Redesigning a minibinder for RidA

The target is the bacterial enamine deaminase RidA.

Target sequence: MNEAELNAGLCATPQYRYADRLGDRLFVAGQVPLDSHGHLVGPQDPGAQALQCLRNLEQLLAVHEFQVKDIRQLVVYVIGDQASLSAAWSAVAGWFGGQVPPATLLGVAGLGYVGQLVEIDATVIKA

Starting binder sequence: SREREIIYINENGNVYIYYFDEEEKDGRIWQALVVIVYEYDPETGELTLASTTEYEPYPRAER

The predicted pose of the binder on its target:
Amino acid sequence: MNEAELNAGLCATPQYRYADRLGDRLFVAGQVPLDSHGHLVGPQDPGAQALQCLRNLEQLLAVHEFQVKDIRQLVVYVIGDQASLSAAWSAVAGWFGGQVPPATLLGVAGLGYVGQLVEIDATVIKA
Amino acid sequence: SREREIIYINENGNVYIYYFDEEEKDGRIWQALVVIVYEYDPETGELTLASTTEYEPYPRAER
Repeated sequence: MNEAELNAGLCATPQYRYADRLGDRLFVAGQVPLDSHGHLVGPQDPGAQALQCLRNLEQLLAVHEFQVKDIRQLVVYVIGDQASLSAAWSAVAGWFGGQVPPATLLGVAGLGYVGQLVEIDATVIKA
Repeated sequence: SREREIIYINENGNVYIYYFDEEEKDGRIWQALVVIVYEYDPETGELTLASTTEYEPYPRAER
């Protein structure tokens, strides 16, 4: 875990690298809806969880000197039914002000943390 | 101040309002996610405040 990432209020990832920069590309771990203390934000609320994932992504980008405009693609993973997918997507779309990068929205059977309903992967490349 | 306010209405008519409450303190921006839920009663047509939740504030990365 990078010390700058911890100082920015991102949750510790003791088992893996949270980001890996190679030139103009930043490889990021899947964003999860945890606060800096590792607590779930938005229990049973896929909209709140999506927003926390994006807030974490924005902070991670800033730490590595990237910007939200450098997000080239998103994959949004959601546990639940069509209503859960709609709630998560509404949050993502609103967060970007209706200008979402190319994105895939998928329903999945499970995610890595207890109570986790949303995970967001991103492709990040400086122009 | 309220940032990135998002309104979502679910299939039952319940209204979710999401925003980030931002405060500048000592040259740093602190953000807290706030969620407000209104429950819709289809019998009366009324929305009733069901919950307000403010999550832990975070400092943003600054240069």

All structures and binding outcomes here come from computational prediction, not from measurement.

The first candidate carries Tyr55→Met. In the starting binder, this loop tyrosine rests against the target's Val41, Gly42 and Pro43 and hydrogen-bonds to the Gly42 backbone. Does the substitution tend to improve or spoil binding?

Prediction: It spoils it badly, leaving no reliable binding pose. A flexible methionine probably cannot replace a flat ring against this target loop. The starting design remains the current lead.

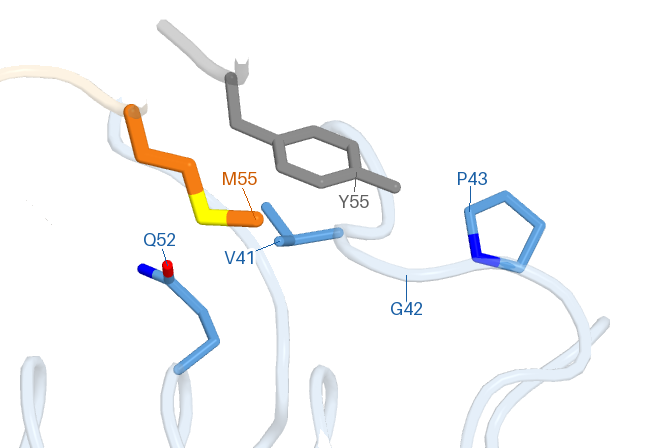
Tyr55→Met near the target's Val41, Gly42 and Pro43, with the old side chain in gray, the new one in orange and target residues in blue. Dashes in these pictures mark polar contacts in a single prediction; the text goes by what most predictions agree on, which may be fewer bonds.

Next comes Tyr18→Glu/Leu33→Ala. On the binder's second strand, Tyr18 hydrogen-bonds to the target's Asp45 and lies against Gly47, Ala48 and Leu51, while Leu33 on the third strand meets the same Ala48 and Leu51. Does the pair help or harm?

Prediction: It harms greatly, and no convincing complex forms. Both changes remove hydrophobic bulk, and the glutamate may also repel the target's Asp45.

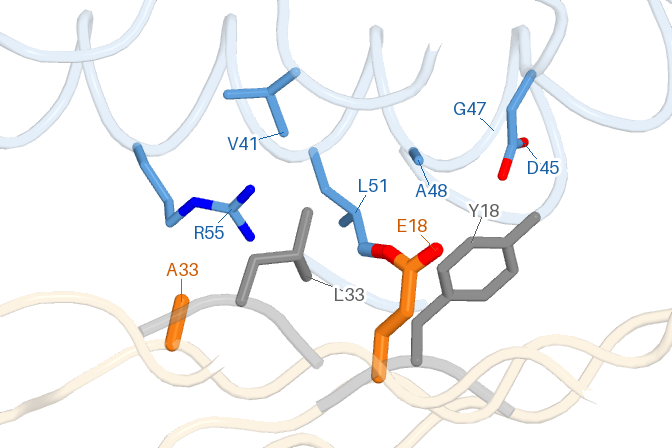
Tyr18→Glu/Leu33→Ala near the target's Asp45, Ala48 and Leu51.

In Asp21→Glu/Gln31→Glu, the binder's Asp21 on the second strand has no lasting target contact, and Gln31 on the third only grazes the target's Arg55. What's the binding verdict?

Prediction: Favorable, with stronger binding. Glu21 stays out of contact, but Glu31 makes a backbone hydrogen bond with the target's Arg55. The binder's Arg28 also gains hydrogen bonds to the backbone of the target's Asn7 and Ala8. An acid near Arg55 may help, though neither change is tested alone. This becomes the current lead.

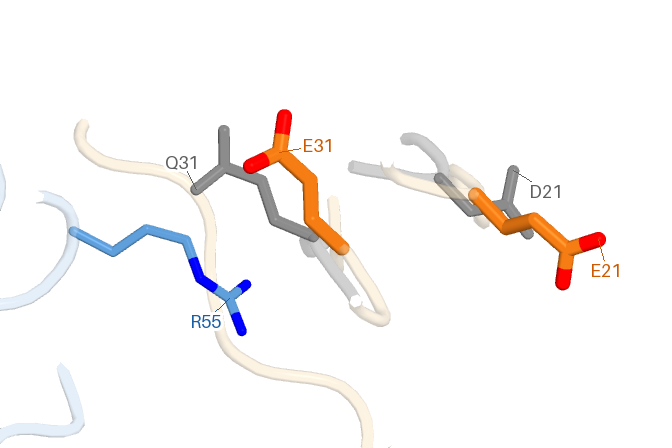
Asp21→Glu/Gln31→Glu beside the target's Arg55.

Phe20→Tyr adds a hydroxyl to a second-strand ring that leans on the target's Arg55. How does this candidate fare against the current lead?

Prediction: It fares much worse. The ring still meets Arg55, but hydrogen bonds disappear between binder Arg28 and target Ala8, and between binder Tyr58 and target Asn56. Accommodating the hydroxyl may shift the binder.

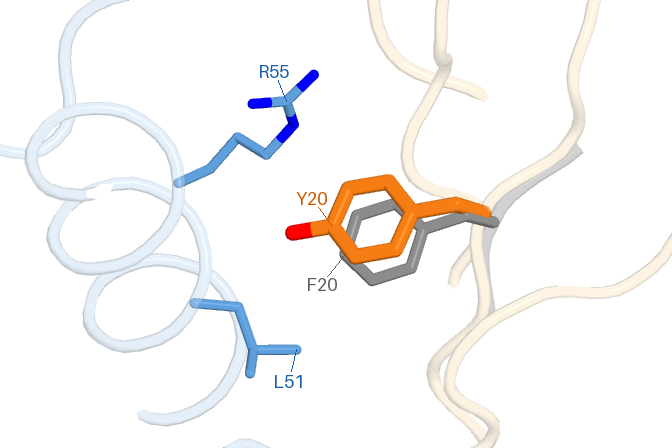
Phe20→Tyr with the target's Leu51 and Arg55.

Tyr55→Gln/Tyr58→Phe changes two binder loop residues. Tyr55 covers the target's Val41 to Pro43, while Tyr58 touches its Asp35 and Arg55 and hydrogen-bonds to its Asn56. How is binding affected?

Prediction: Very negatively, with no dependable pose. Glutamine, like methionine, lacks the ring at position 55, and phenylalanine lacks the hydroxyl at 58. Either loss could matter.

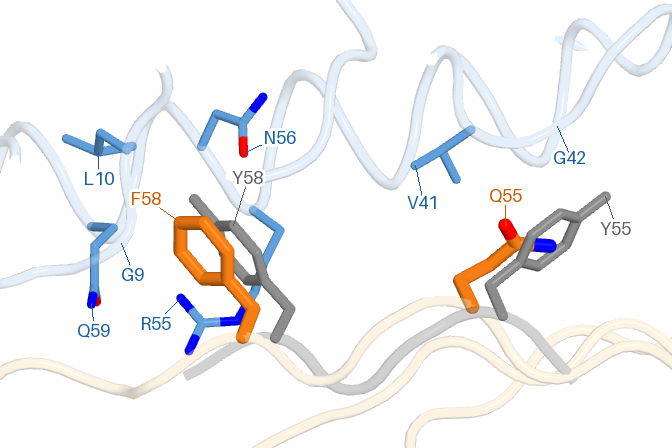
Tyr55→Gln/Tyr58→Phe near the target's Val41, Gly42, Arg55 and Asn56.

Now take Tyr8→Trp/Tyr16→His. The binder's Tyr8, on the first strand, sits against the target helix bearing Ser86, Ala87 and Ser90. Tyr16, on the second, brushes the target's Asp45. Does this tend to improve or spoil binding?

Prediction: It tends to improve it. Trp8 keeps the old contacts, reaches the target's Ala83 and hydrogen-bonds to Ser86, while His16 makes no steady contact. The larger ring plausibly suits this surface of small side chains, although the histidine could contribute too. Both pass into the current lead.

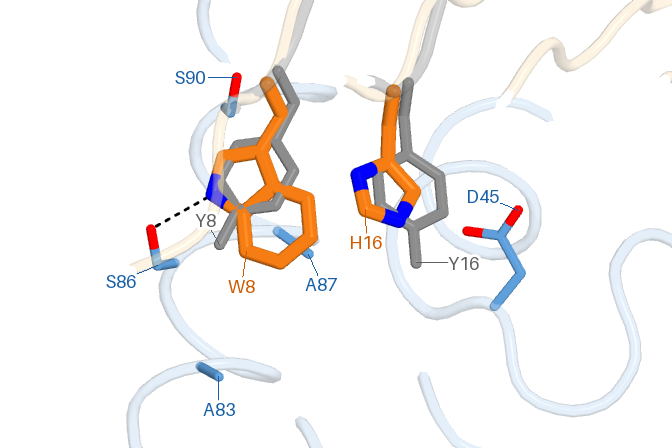
Tyr8→Trp/Tyr16→His with the target's Asp45, Ala83, Ser86, Ala87 and Ser90.

With Arg4→Leu/Leu33→Lys, the binder gives up a loop arginine that only skims the target's Trp95 and a leucine that touches its Ala48. Does that help or harm?

Prediction: It harms severely, and the binder finds no trustworthy pose. Lysine may be a poor match for a nonpolar patch, but the change at position 4 could share the blame.

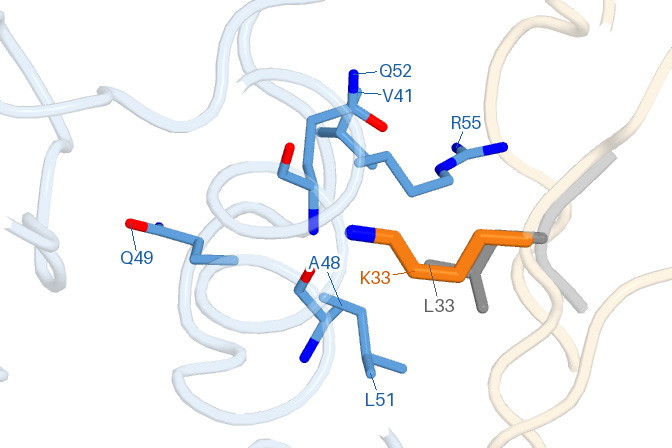
Leu33→Lys overlaid on the earlier design's pose, near the target's Ala48, Leu51 and Arg55.

Asn12→Asp puts a negative charge at a binder loop position with no regular target contact. What's the verdict?

Prediction: Unfavorable, with weaker binding. Asp12 makes no steady contact either, and the binder's Arg28 stops nestling against the target's Ala8. The contacts do not explain how one leads to the other.

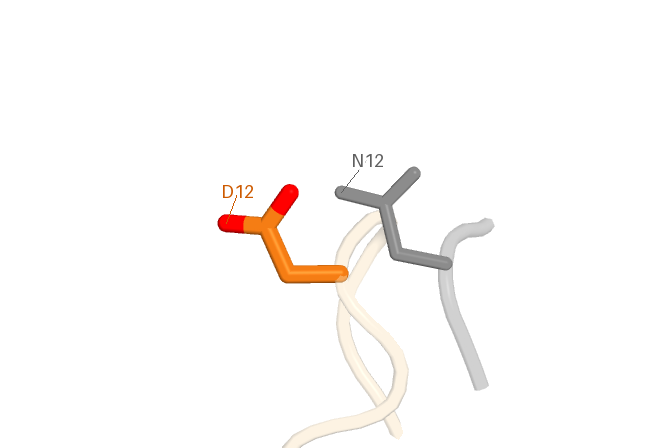
Asn12→Asp, with no target residue close enough to draw.

Arg28→Lys/Glu31→Ile alters the binder's third strand. Arg28 rests on the target's Ala8 and hydrogen-bonds to the Asn7 and Ala8 backbone, and Glu31 has its backbone bond with the target's Arg55. How does the candidate compare with the current lead?

Prediction: It does far worse. Lys28 loses hold of the target, and Ile31 merely leans on Arg55. A new hydrogen bond from binder Glu56 to target His37 does not compensate. Charge alone may be insufficient at 28, since lysine lacks arginine's broad fan of hydrogen-bond donors.

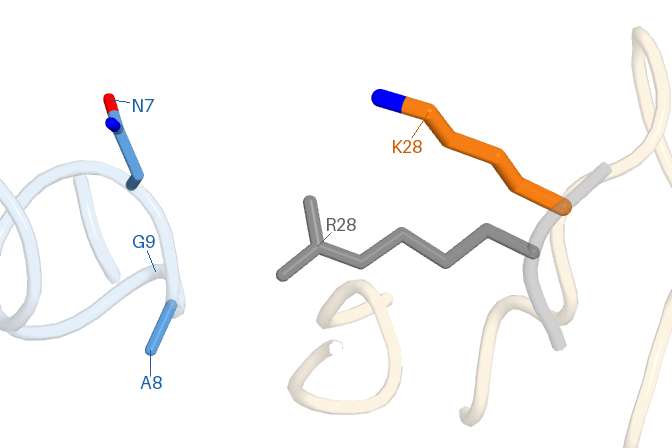
Arg28→Lys near the target's Asn7, Ala8 and Gly9.

Arg28→Glu/Arg63→Met replaces the same link to the target's Asn7 and Ala8, along with the binder's last residue, which just reaches the target's Gln67. What happens to binding?

Prediction: It weakens sharply. Met63 is as peripheral as before, and Glu28 makes no stable contact, probably because it cannot donate hydrogen bonds to backbone carbonyls. The binder's Phe20 and Leu33 gain packing, but its Tyr55 slips off the target's Gly42 and Pro43.

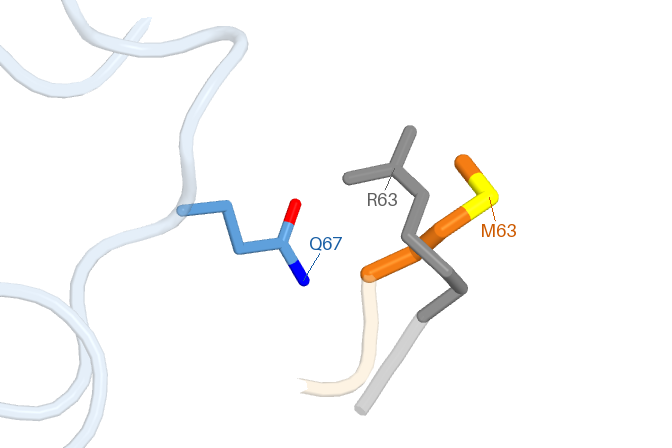
Arg63→Met near the target's Gln67, with the old binder overlaid on the new pose.

Ile6→Tyr/Trp8→Tyr reworks the binder's first strand. Ile6 touches the target's Leu51 and Gly94, and Trp8 spans its Ala83 to Ser90. Does this improve or spoil binding?

Prediction: It spoils it considerably. Tyr6 hydrogen-bonds to the target's Ser90 but leaves Leu51, and Tyr8 gives up Ala83 and the bond to Ser86. The binder's Arg28 loses its backbone bonds too, suggesting that the reshaped strand seats the binder differently.

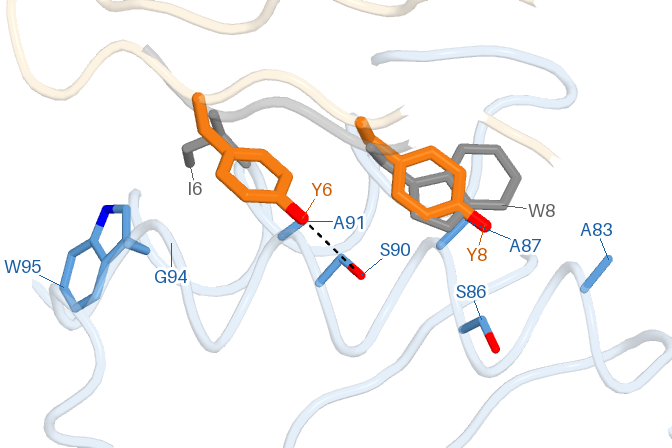
Ile6→Tyr/Trp8→Tyr along the target's Ala83, Ser86, Ser90 and Gly94.

Arg28→Tyr/Pro59→Val pairs the arginine at the target's Asn7 and Ala8 with a binder loop proline, which touches the target's Gly9 and makes a backbone hydrogen bond with its Gln59. Help or harm?

Prediction: Substantial harm. Val59 keeps the backbone bond but leaves Gly9, and Tyr28 finds no steady partner. The binder's Tyr55 also loses the target's Gly42 and Pro43, perhaps because the loop is looser without proline.

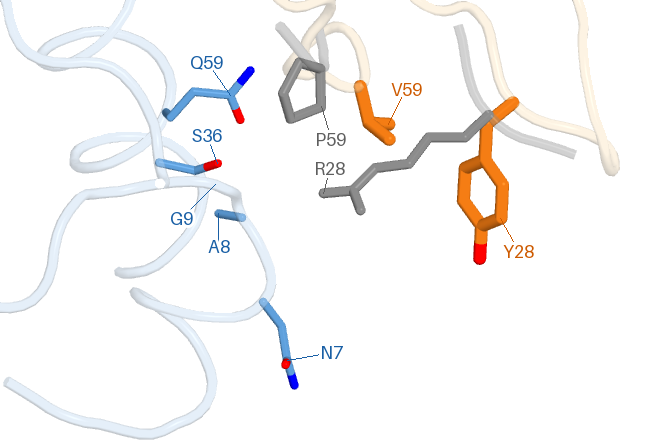
Arg28→Tyr/Pro59→Val near the target's Asn7, Ala8, Gly9 and Gln59.

Arg28→Val/Pro59→Asn revisits those binder positions, which face the target's Asn7 to Gly9 and Gln59. What's the verdict this time?

Prediction: Unfavorable, though less drastically. Val28 is out of contact, Asn59 retains only the backbone bond, and the binder's Tyr55 and Tyr58 lose some packing. The same causes probably apply, but the contacts do not show why the penalty is smaller.

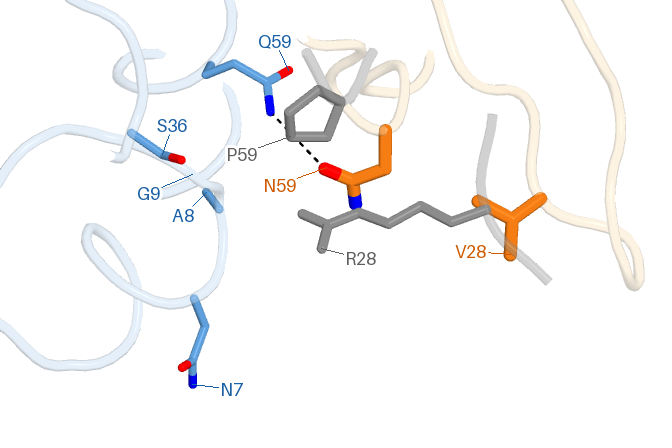
Arg28→Val/Pro59→Asn near the target's Asn7, Ala8, Gly9 and Gln59.

Ile7→His changes a residue on the binder's first strand that makes only glancing contact with the target's Ser90. How does it fare against the current lead?

Prediction: Much worse. His7 has no steady contact, neighboring Trp8 loses the target's Ser86, and the binder's Glu11 approaches the target's like-charged Asp81. Isoleucine favors strands and may help hold Trp8 in position.

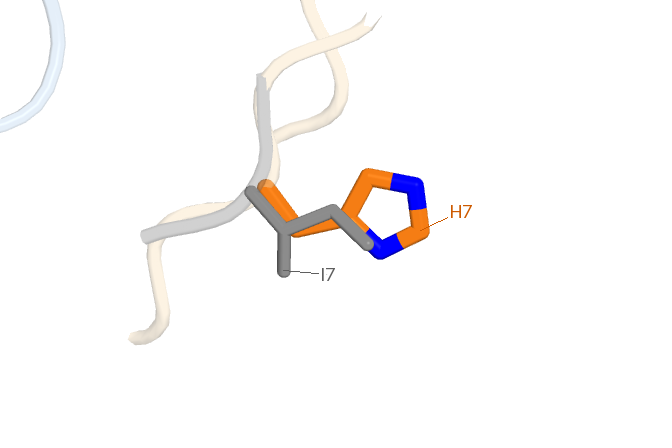
Ile7→His, with no target residue near enough to show.

In Trp8→Tyr/Ala61→Asp, the binder's tryptophan starts out along the target's Ala83 to Ser90, and its loop alanine against the target's Glu58 and Gln59. How is binding affected?

Prediction: Very negatively. Tyr8 again lacks Ala83 and the Ser86 hydrogen bond, while Asp61 drops out of contact, possibly repelled by the target's Glu58. The binder's Arg28 lets go as well.

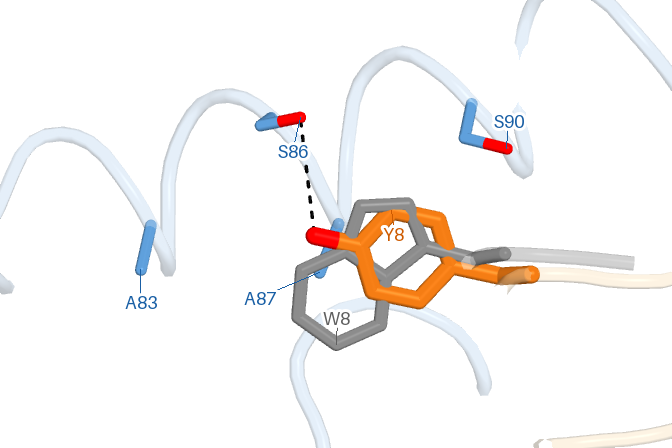
Trp8→Tyr against the target's Ala83, Ser86, Ala87 and Ser90.

Glu31→Asp shortens the third-strand acid that makes a backbone hydrogen bond with the target's Arg55. Does it tend to improve or spoil binding?

Prediction: It tends to improve it. Asp31 keeps the same bond, so the contacts offer no explanation. A shorter side chain may simply hold its charge in a better spot. This becomes the current lead.

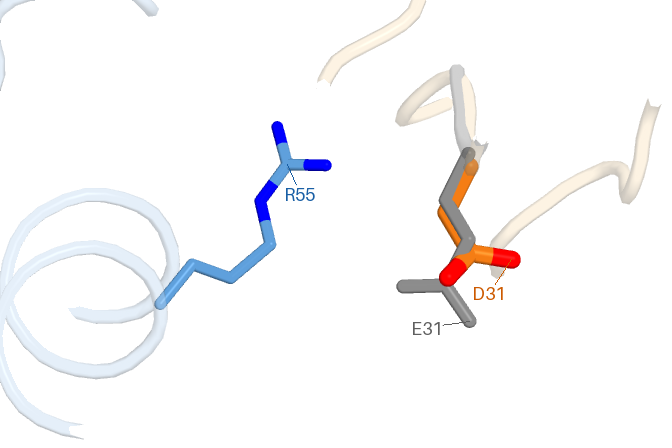
Glu31→Asp beside the target's Arg55.

Ile7→Val/Pro59→Met changes the binder isoleucine that grazes the target's Ser90 and the proline whose backbone bonds to the target's Gln59. Does the pair help or harm?

Prediction: It harms markedly. Met59 preserves that bond and Val7 has no steady contact, but the binder's Arg28 loses its backbone bonds and its Tyr58 leaves the target's Asp35. Both old residues may matter mainly for the binder's shape.

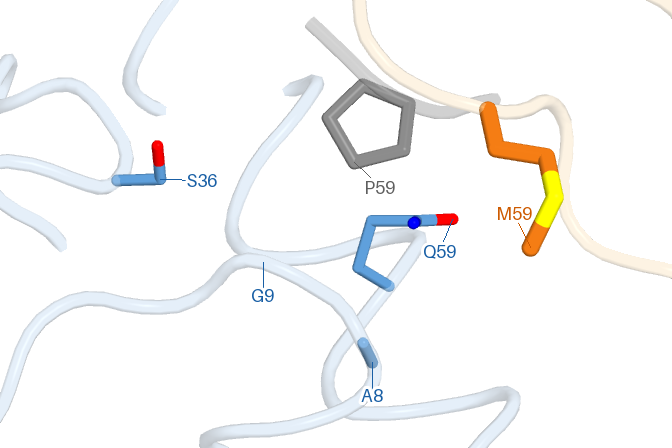
Pro59→Met near the target's Ala8, Gly9, Ser36 and Gln59.

The best design overall is therefore the Glu31→Asp candidate, which differs from the start by Tyr8→Trp/Tyr16→His/Asp21→Glu/Gln31→Asp. It is predicted to bind far better, with a confidently modelled interface.

Final binder sequence: SREREIIWINENGNVHIYYFEEEEKDGRIWDALVVIVYEYDPETGELTLASTTEYEPYPRAER

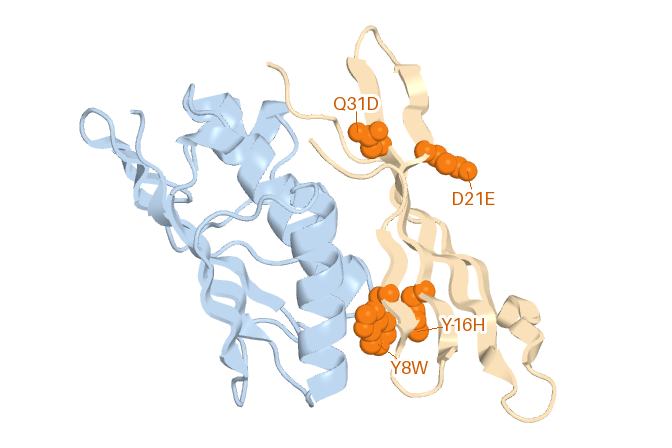
The final complex, with the target in pale blue, the binder in pale orange and side chains that differ from the start as orange spheres.

So what does RidA want from a binder? The predictions favor a nonpolar center, with the binder's Ile6, Tyr18, Phe20 and Leu33 covering the target's surface around Ala48 and Leu51. Aromatic residues flank it: binder Trp8 along the target's Ala83 to Ser90, Tyr55 on its Val41 to Pro43 loop, and Tyr58 bonded to its Asn56. They also favor arginine at binder position 28 for the backbone of the target's Asn7 and Ala8, and an acid at 31, preferably aspartate, near the target's Arg55. In the final model, the binder's Arg2 forms a salt bridge with the target's Glu58, and its small Ala61 fits alongside.

The predictions argue most directly against methionine at binder position 55, a hydroxyl on Phe20, histidine at 7 and aspartate at 12. From paired substitutions, and so less certainly, they also discourage charges in the nonpolar center, an acid at 61, and replacing the binder's Arg28 or Pro59. Even a residue that hardly meets the target can matter to predicted binding.